The target is a bacterial SinR family protein, or possibly one domain of it. The site is built largely from loops, with helices and strands alongside, and mixes hydrophobic side chains with charged ones.

Target sequence: MTTYIVGYDLTRKDGHDYTNLIDALKGFPNWWHCLDSTWIIISNQTSVEIRDALMTHMHKDDRLLVAQHTGSAAWFGFNDNCSDWLRKNL

Starting minibinder, 90 residues: YRFLRRFSRRDRRELRRDLRYFRRLERRYDAEFSVFPKPNGVSANFFNRRDRLVAIFDFDPRRRGRVIFVPDLRDDEPFNAALLEAALAR

Modelled complex:
Amino acid sequence: MTTYIVGYDLTRKDGHDYTNLIDALKGFPNWWHCLDSTWIIISNQTSVEIRDALMTHMHKDDRLLVAQHTGSAAWFGFNDNCSDWLRKNL
Amino acid sequence: YRFLRRFSRRDRRELRRDLRYFRRLERRYDAEFSVFPKPNGVSANFFNRRDRLVAIFDFDPRRRGRVIFVPDLRDDEPFNAALLEAALAR
């Protein structure tokens, strides 16, 4: 299982339905979304496979980044649930 | 919303009531939403004042409407709390 940071800019809020993107992100074995446009996910897939799966639910004008987490992290300002997840999984 | 005409009169009435309430939340929290038809229902994407997707309202005539929160920050986000209260009141 590999940990990824996933970030996006969604540009077509009135012209594109992003429900399937959110369903896909919540479909990973483990996920965290305590930021507006940033997720942390855990998956056996590669970054390219994750990008390809997610981009099918996005508009061509949107932006997407999938980057592997390499083991160093620090955070601030999250509630207990969000922070506990990060302690367990990062 | 012209695509609503394909729903029953009862379902249209219920959905219009929900949409009116969401319009009040838009004004109160300086947010916005966009409504999209689905094969078996309706979805609405909610964006905060920074144009970030924060919630999805999902209406299926066979179930009560529900709100799916995109960020998991309910305790720290007054808009998310208001949407949750609205969803529970239904």
């Amino acid at each position: 299982m590999t940990t990824y940071i996933v970030g996006y800019d969604l540009t077509r809020k009135d012209g594109h339905d992003y429900t399937n993107l959110i369903d896909a992100l919540k479909g990973f074995p483990n996920w965290w979304h305590c930021l507006d446009s940033t997720w942390i996910i855990i998956s056996n897939q590669t970054s390219v496979e994750i990008r390809d799966a997610l981009m099918t639910h996005m508009h061509k004008d949107d932006r997407l980044l999938v980057a592997q987490h390499t083991g160093s992290a620090a955070w601030f300002g999250f509630n207990d649930n969000c922070s506990d997840w990060l302690r367990k999984n990062l | 919303y012209r695509f609503l005409r394909r729903f029953s009169r009862r379902d249209r009435r219920e959905l219009r009531r929900d949409l009116r309430y969401f319009r009040r939340l838009e004004r109160r929290y300086d947010a916005e939403f966009s409504v999209f038809p689905k094969p078996n229902g309706v979805s609405a994407n909610f964006f905060n004042r920074r144009d970030r997707l924060v919630a999805i309202f999902d209406f299926d005539p066979r179930r009560r409407g529900r709100v799916i929160f995109v960020p998991d920050l309910r305790d720290d986000e007054p808009f998310n709390a208001a949407l949750l209260e609205a969803a529970l009141a239904r």

All structures and outcomes here come from computational prediction, and none has been measured. Each mutant is made from the best binder so far, the template, and compared with it.

## I56->N

I56, on the binder's third strand, rests against T19 and I22 of a target helix. My guess from the model is that I56->N weakens binding, so the template stays. The mutant cannot be placed reliably, but a polar amide is probably a poor partner for the target's hydrophobic I22.

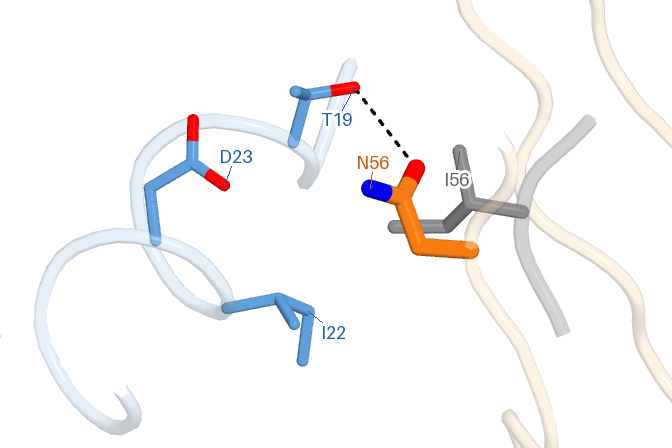
I56->N near target T19, I22 and D23, with the old side chain gray, the new one orange and target residues blue. In every panel, a dashed line is a polar contact in that particular model; the text follows the consensus of the predictions, so the two can differ.

## F36->K

On the binder's first strand, F36 lies against the target loop at D14, H16 and D17. F36->K appears detrimental to predicted binding and is dropped. No dependable pose emerges. Lysine might seem suited to the nearby aspartates, but I suspect its charge cannot make up for the broad face of the ring.

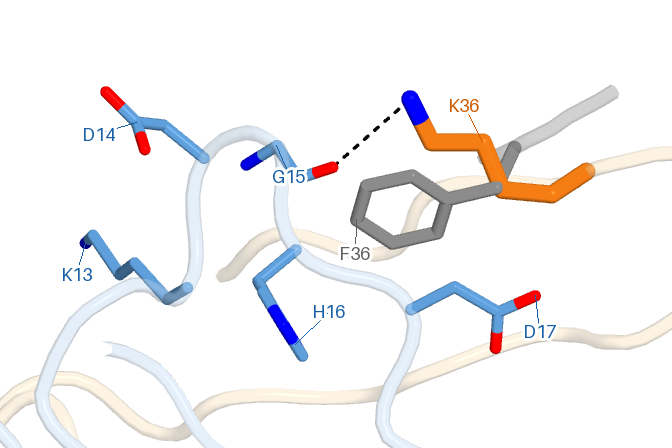
F36->K beside target residues K13 through D17.

## S34->R/S43->D/L73->E

Binder S34 hydrogen bonds to the target's K13 backbone and S43 to its T19, while L73 just grazes its C82. S34->R/S43->D/L73->E is predicted to be detrimental to binding relative to the template, and is discarded. The pose is uncertain. Both serine bonds may be lost, but I cannot single out any of these new charges.

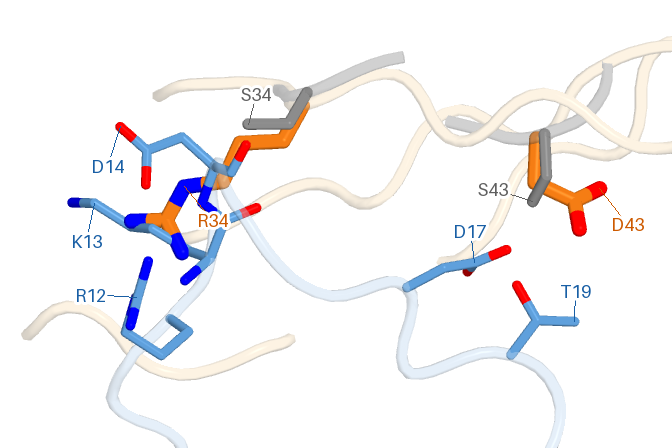
S43->D and S34->R, laid onto the template's pose, with target R12, K13, D14, D17 and T19.

## L73->R

L73 sits in a binder loop, making only that glancing contact with target C82. L73->R gives a large gain in predicted affinity and becomes the template.

The arginine forms a salt bridge with target D36, and there is a backbone hydrogen bond to target N79. Elsewhere, binder F36 picks up target G15. The likely explanation is that a long, positive side chain reaches a carboxylate that leucine could not use.

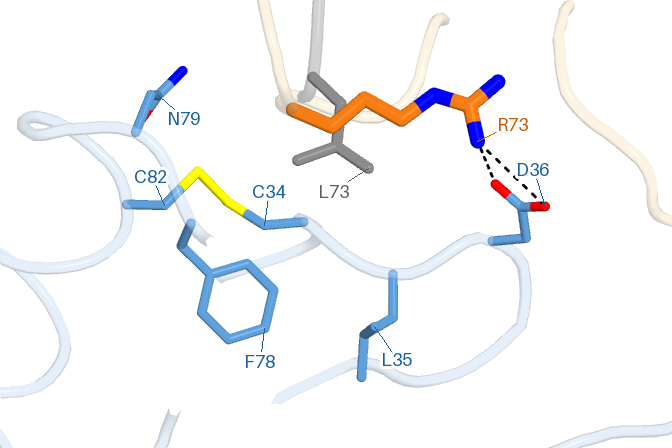
L73->R among target C34, L35, D36, F78, N79 and C82.

## F36->R/F69->L/R74->A

In this template, F36 covers target G15, H16 and D17. F69, on the fourth strand, nestles against target I22, H33 and W39, and loop residue R74 touches target G77. Following F36->R/F69->L/R74->A, predicted binding is sharply reduced, and the template stands. The model finds no convincing arrangement. Losing both aromatic rings plausibly costs much packing, though the three effects cannot be separated.

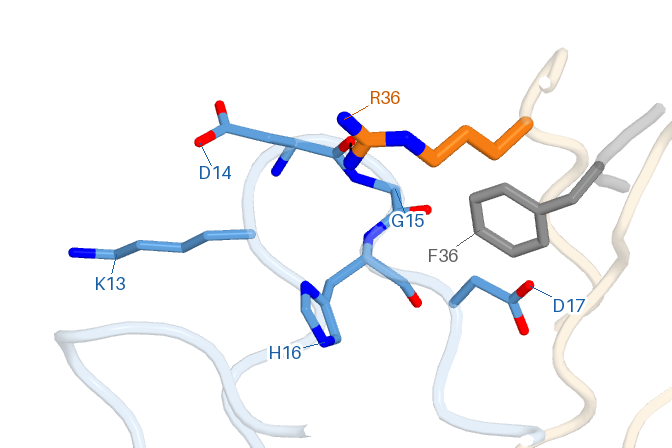
F36->R beside the target loop from K13 to D17.

## K38->R/D51->E/L53->I

Binder K38, on the first strand, pairs with target D17. In a binder loop, D51 pairs with target K13 and L53 leans on target L10 and I22. Going by the prediction, K38->R/D51->E/L53->I weakens binding greatly, and it is not kept. There is no trustworthy pose to inspect. Each mutation preserves charge or hydrophobicity, which suggests that length or shape matters at one or more of these positions.

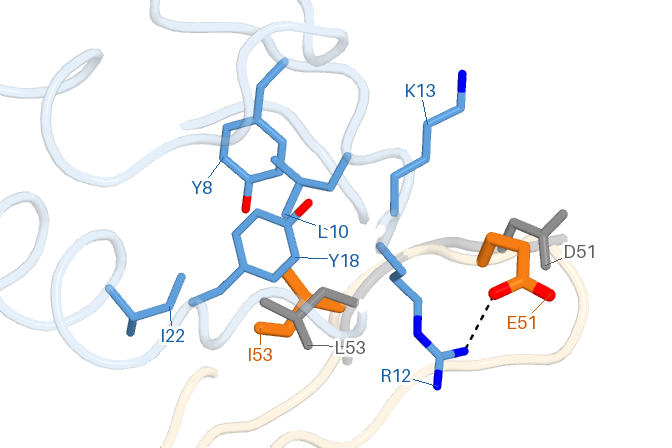
L53->I and D51->E with target Y8, L10, R12, K13, Y18 and I22.

## P71->I

P71, in the loop after the binder's fourth strand, sits against target H33. P71->I appears harmful to modelled binding, so proline stays.

Isoleucine still touches H33, but binder F69 no longer does. The hydrogen bond from binder S43 to target T19 also goes, as does the backbone bond between binder I68 and target K26. Proline's rigidity may help hold the surrounding interface in place.

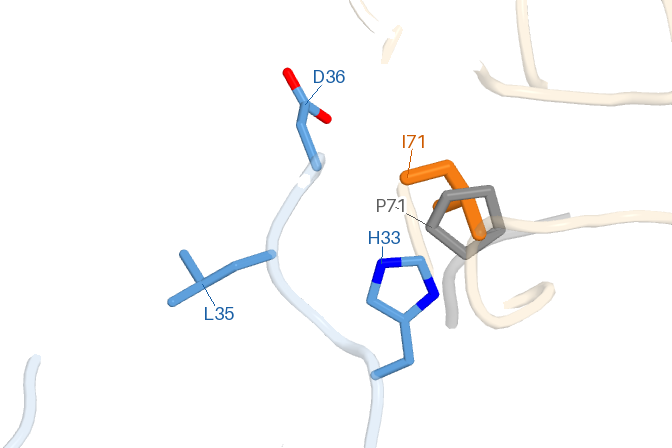
P71->I next to target H33, L35 and D36.

## D51->H

Binder D51 makes a salt bridge with target K13. D51->H is expected to bind less well than the template and is set aside. The histidine finds no lasting contact with the target, so the simplest reading is that a charge pair has been given up for nothing in return.

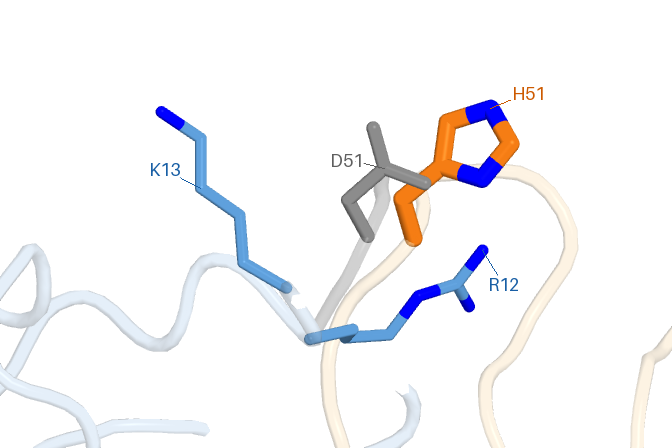
D51->H with target R12 and K13.

## I56->Q

Binder I56 still lies against target T19 and I22. I56->Q brings a large loss in predicted affinity, and isoleucine is retained. The mutant has no well-defined pose. Asparagine and glutamine differ in length and both fare poorly, so I infer that this spot on the target helix prefers a hydrophobic partner.

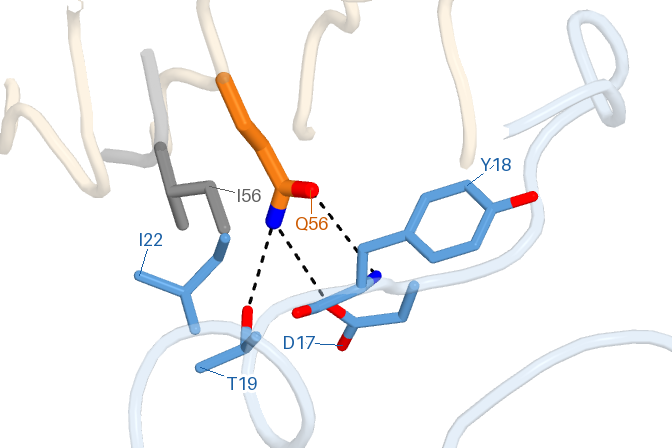
I56->Q near target D17, Y18, T19 and I22.

## L53->F

Binder L53 contacts both L10 and I22 of the target. Following L53->F, computed binding falls steeply, and the template is unchanged.

The ring keeps target L10 but trades I22 for Y18. The hydrogen bond from binder N45 to target D17 disappears, along with the backbone bond between binder I68 and target K26. Phenylalanine is probably too bulky to sit as leucine does, and disturbs other contacts.

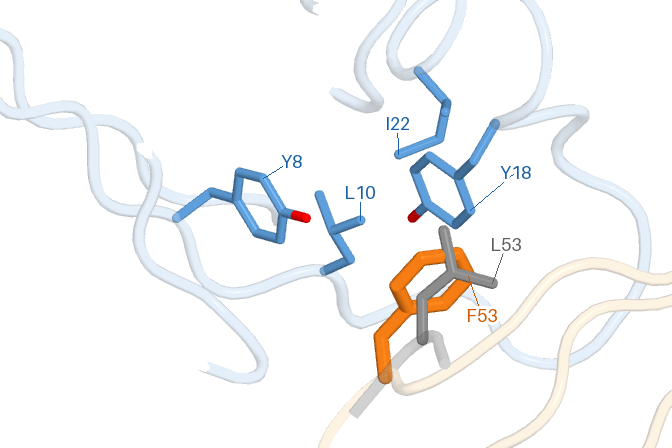
L53->F among target Y8, L10, Y18 and I22.

## N45->T

N45, on the binder's second strand, hydrogen bonds to target D17 and to the backbone of target Y18. My expectation from the model is that N45->T weakens binding severely, and it goes no further. The binder's placement becomes uncertain. Threonine is shorter and branches near the backbone, so its hydroxyl may not reach the amide's partners.

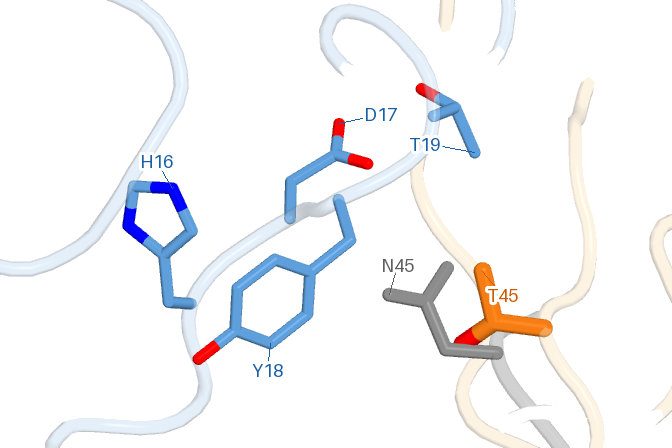
N45->T facing target H16, D17, Y18 and T19.

## F36->L/D51->I/R74->Y

Binder F36 lies over target G15 to D17, D51 pairs with target K13, and R74 touches target G77. In the prediction, F36->L/D51->I/R74->Y appears strongly detrimental to binding and is rejected. With no reliable pose, I cannot apportion blame, although losing the F36 ring and losing the D51 charge were each unfavorable in earlier single mutants.

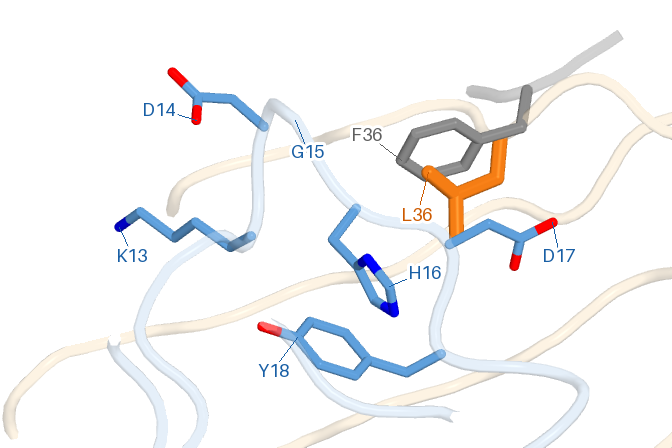
F36->L, laid onto the template's pose, with target K13 through Y18.

## N45->Q/D51->W/L83->A

Binder N45 bonds to the target's D17 and Y18 backbone, D51 pairs with target K13, and L83, on the third helix, has no consistent target contact. N45->Q/D51->W/L83->A is predicted to be highly beneficial relative to the template, and all three mutations are carried forward.

The pose shifts. Q45 keeps the bond to the target's Y18 backbone and also packs against that residue, W51 lies against target R12, and A83 remains out of steady contact. Binder E32 moves its salt bridge from target K13 to R12, and binder S34 lets go of the K13 backbone. Binder K38 gains a hydrogen bond to target T19, and F47 reaches target L10.

An indole suits the flat head and long stem of arginine, which may explain why giving up the D51 salt bridge is tolerated here. Still, no mutant isolates any of these three mutations, so the credit belongs to the set.

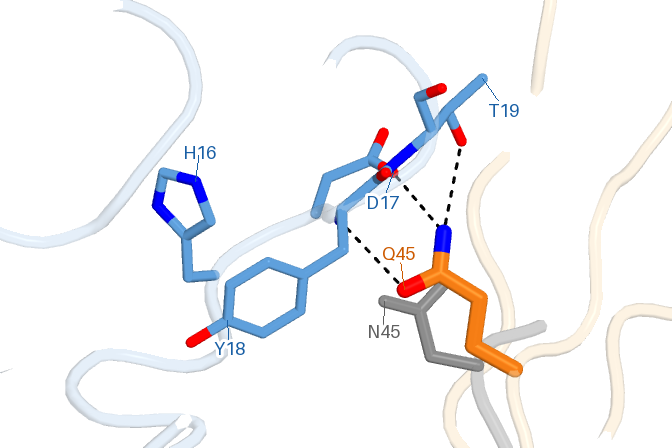
N45->Q facing target H16, D17, Y18 and T19.

## S43->M

S43, on the binder's second strand, now only brushes target T19. S43->M leaves predicted affinity about the same, so the template keeps serine. Methionine does pack against T19, but perhaps that contact only just pays for ordering a flexible side chain.

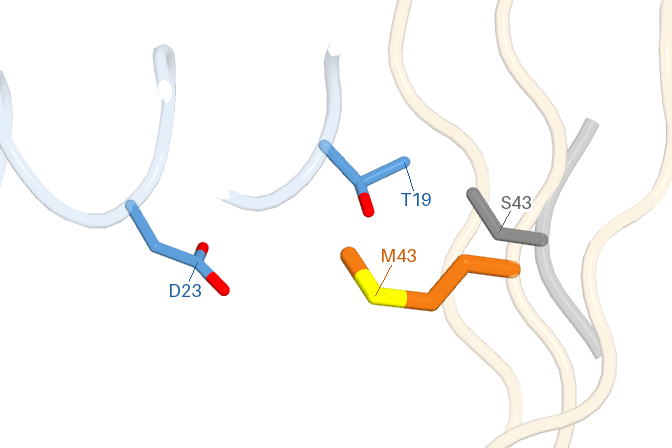
S43->M near target T19 and D23.

## F47->W/D76->T/R90->W

F47, on the second strand, sits among target L10, R12 and Y18. Binder loop residues D76 and R90 form salt bridges with target K26 and D36, respectively. Following F47->W/D76->T/R90->W, modelled binding is reduced, and the mutant is dropped.

W47 keeps the same partners, T76 hydrogen bonds to target K26 while binder D75 takes over the salt bridge, and W90 scarcely reaches target D36. The lost R90 charge pair is my first suspect, but the other mutations may contribute.

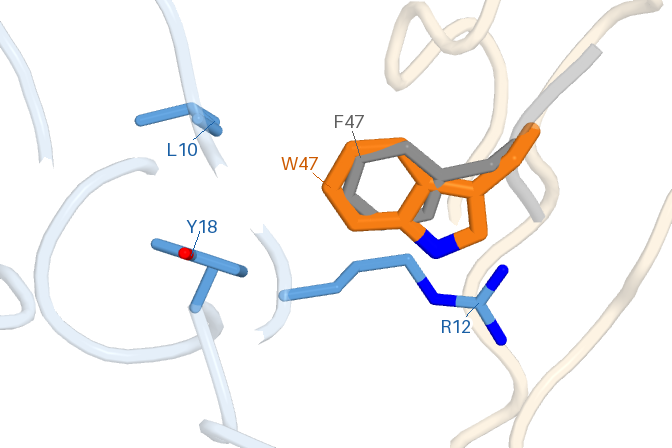
F47->W among target L10, R12 and Y18.

## K38->L

Binder K38 makes a salt bridge with target D17 and a hydrogen bond with target T19. My reading of the prediction is that K38->L weakens binding greatly, so lysine stays. Leucine holds no stable contact, and binder R74 loses its packing against target N81. Both lysine interactions presumably depend on its charged amino group, which a hydrocarbon cannot replace.

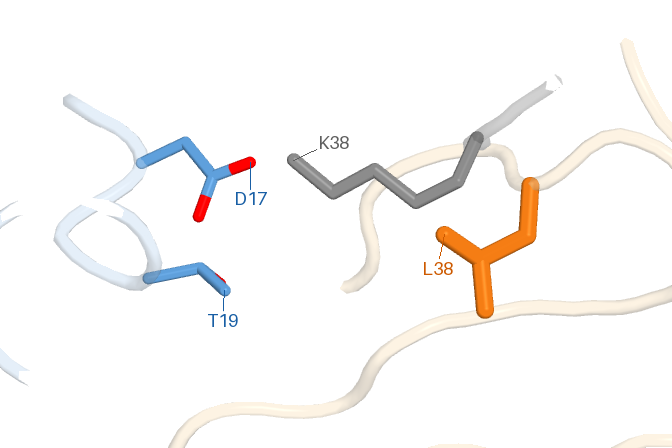
K38->L with target D17 and T19.

## What the target wants

The best design carries N45->Q/D51->W/L73->R/L83->A. Its interface is modelled with confidence, and it is predicted to bind far better than the starting design.

Final sequence: YRFLRRFSRRDRRELRRDLRYFRRLERRYDAEFSVFPKPNGVSAQFFNRRWRLVAIFDFDPRRRGRVIFVPDRRDDEPFNAAALEAALAR

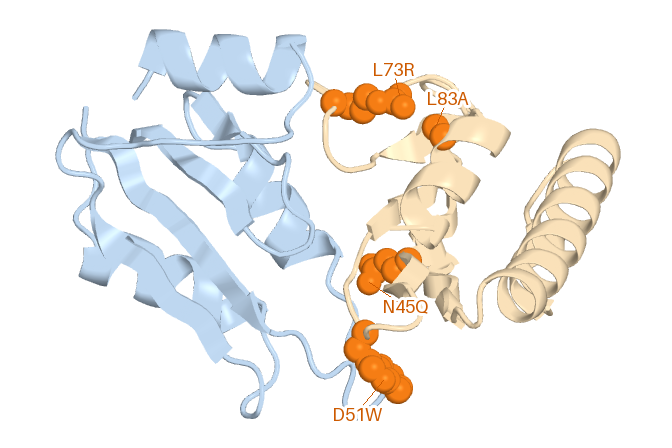
The final complex, with the target pale blue, the binder pale orange and side chains that differ from the start as orange spheres.

The predictions favor a closely fitted hydrophobic center: binder L53 and I56 against target I22, F47 against target L10, R12 and Y18, and F69 across target I22, K26, W31, H33 and W39. They also favor the binder's F36 ring over target H16 and D17, and its P71 beside the backbone bond from binder D72 to target H33.

Around that center they favor complementary charges: binder K38 for target D17, E32 for target R12, D76 for target K26, and arginines near target D36. Binder R73 makes that last pairing when introduced, though R52 and R90 hold it in the final pose. A binder amide at 45 that reaches the target's Y18 backbone is favored too, with Q45 and W51 supported only as part of a set with A83.

They argue against polar amides at binder position 56, phenylalanine at 53, threonine at 45, replacing F36 or P71, and surrendering a salt bridge with no contact in exchange. Even conservative mutations can be costly, and an added contact, as at position 43, need not improve predicted binding.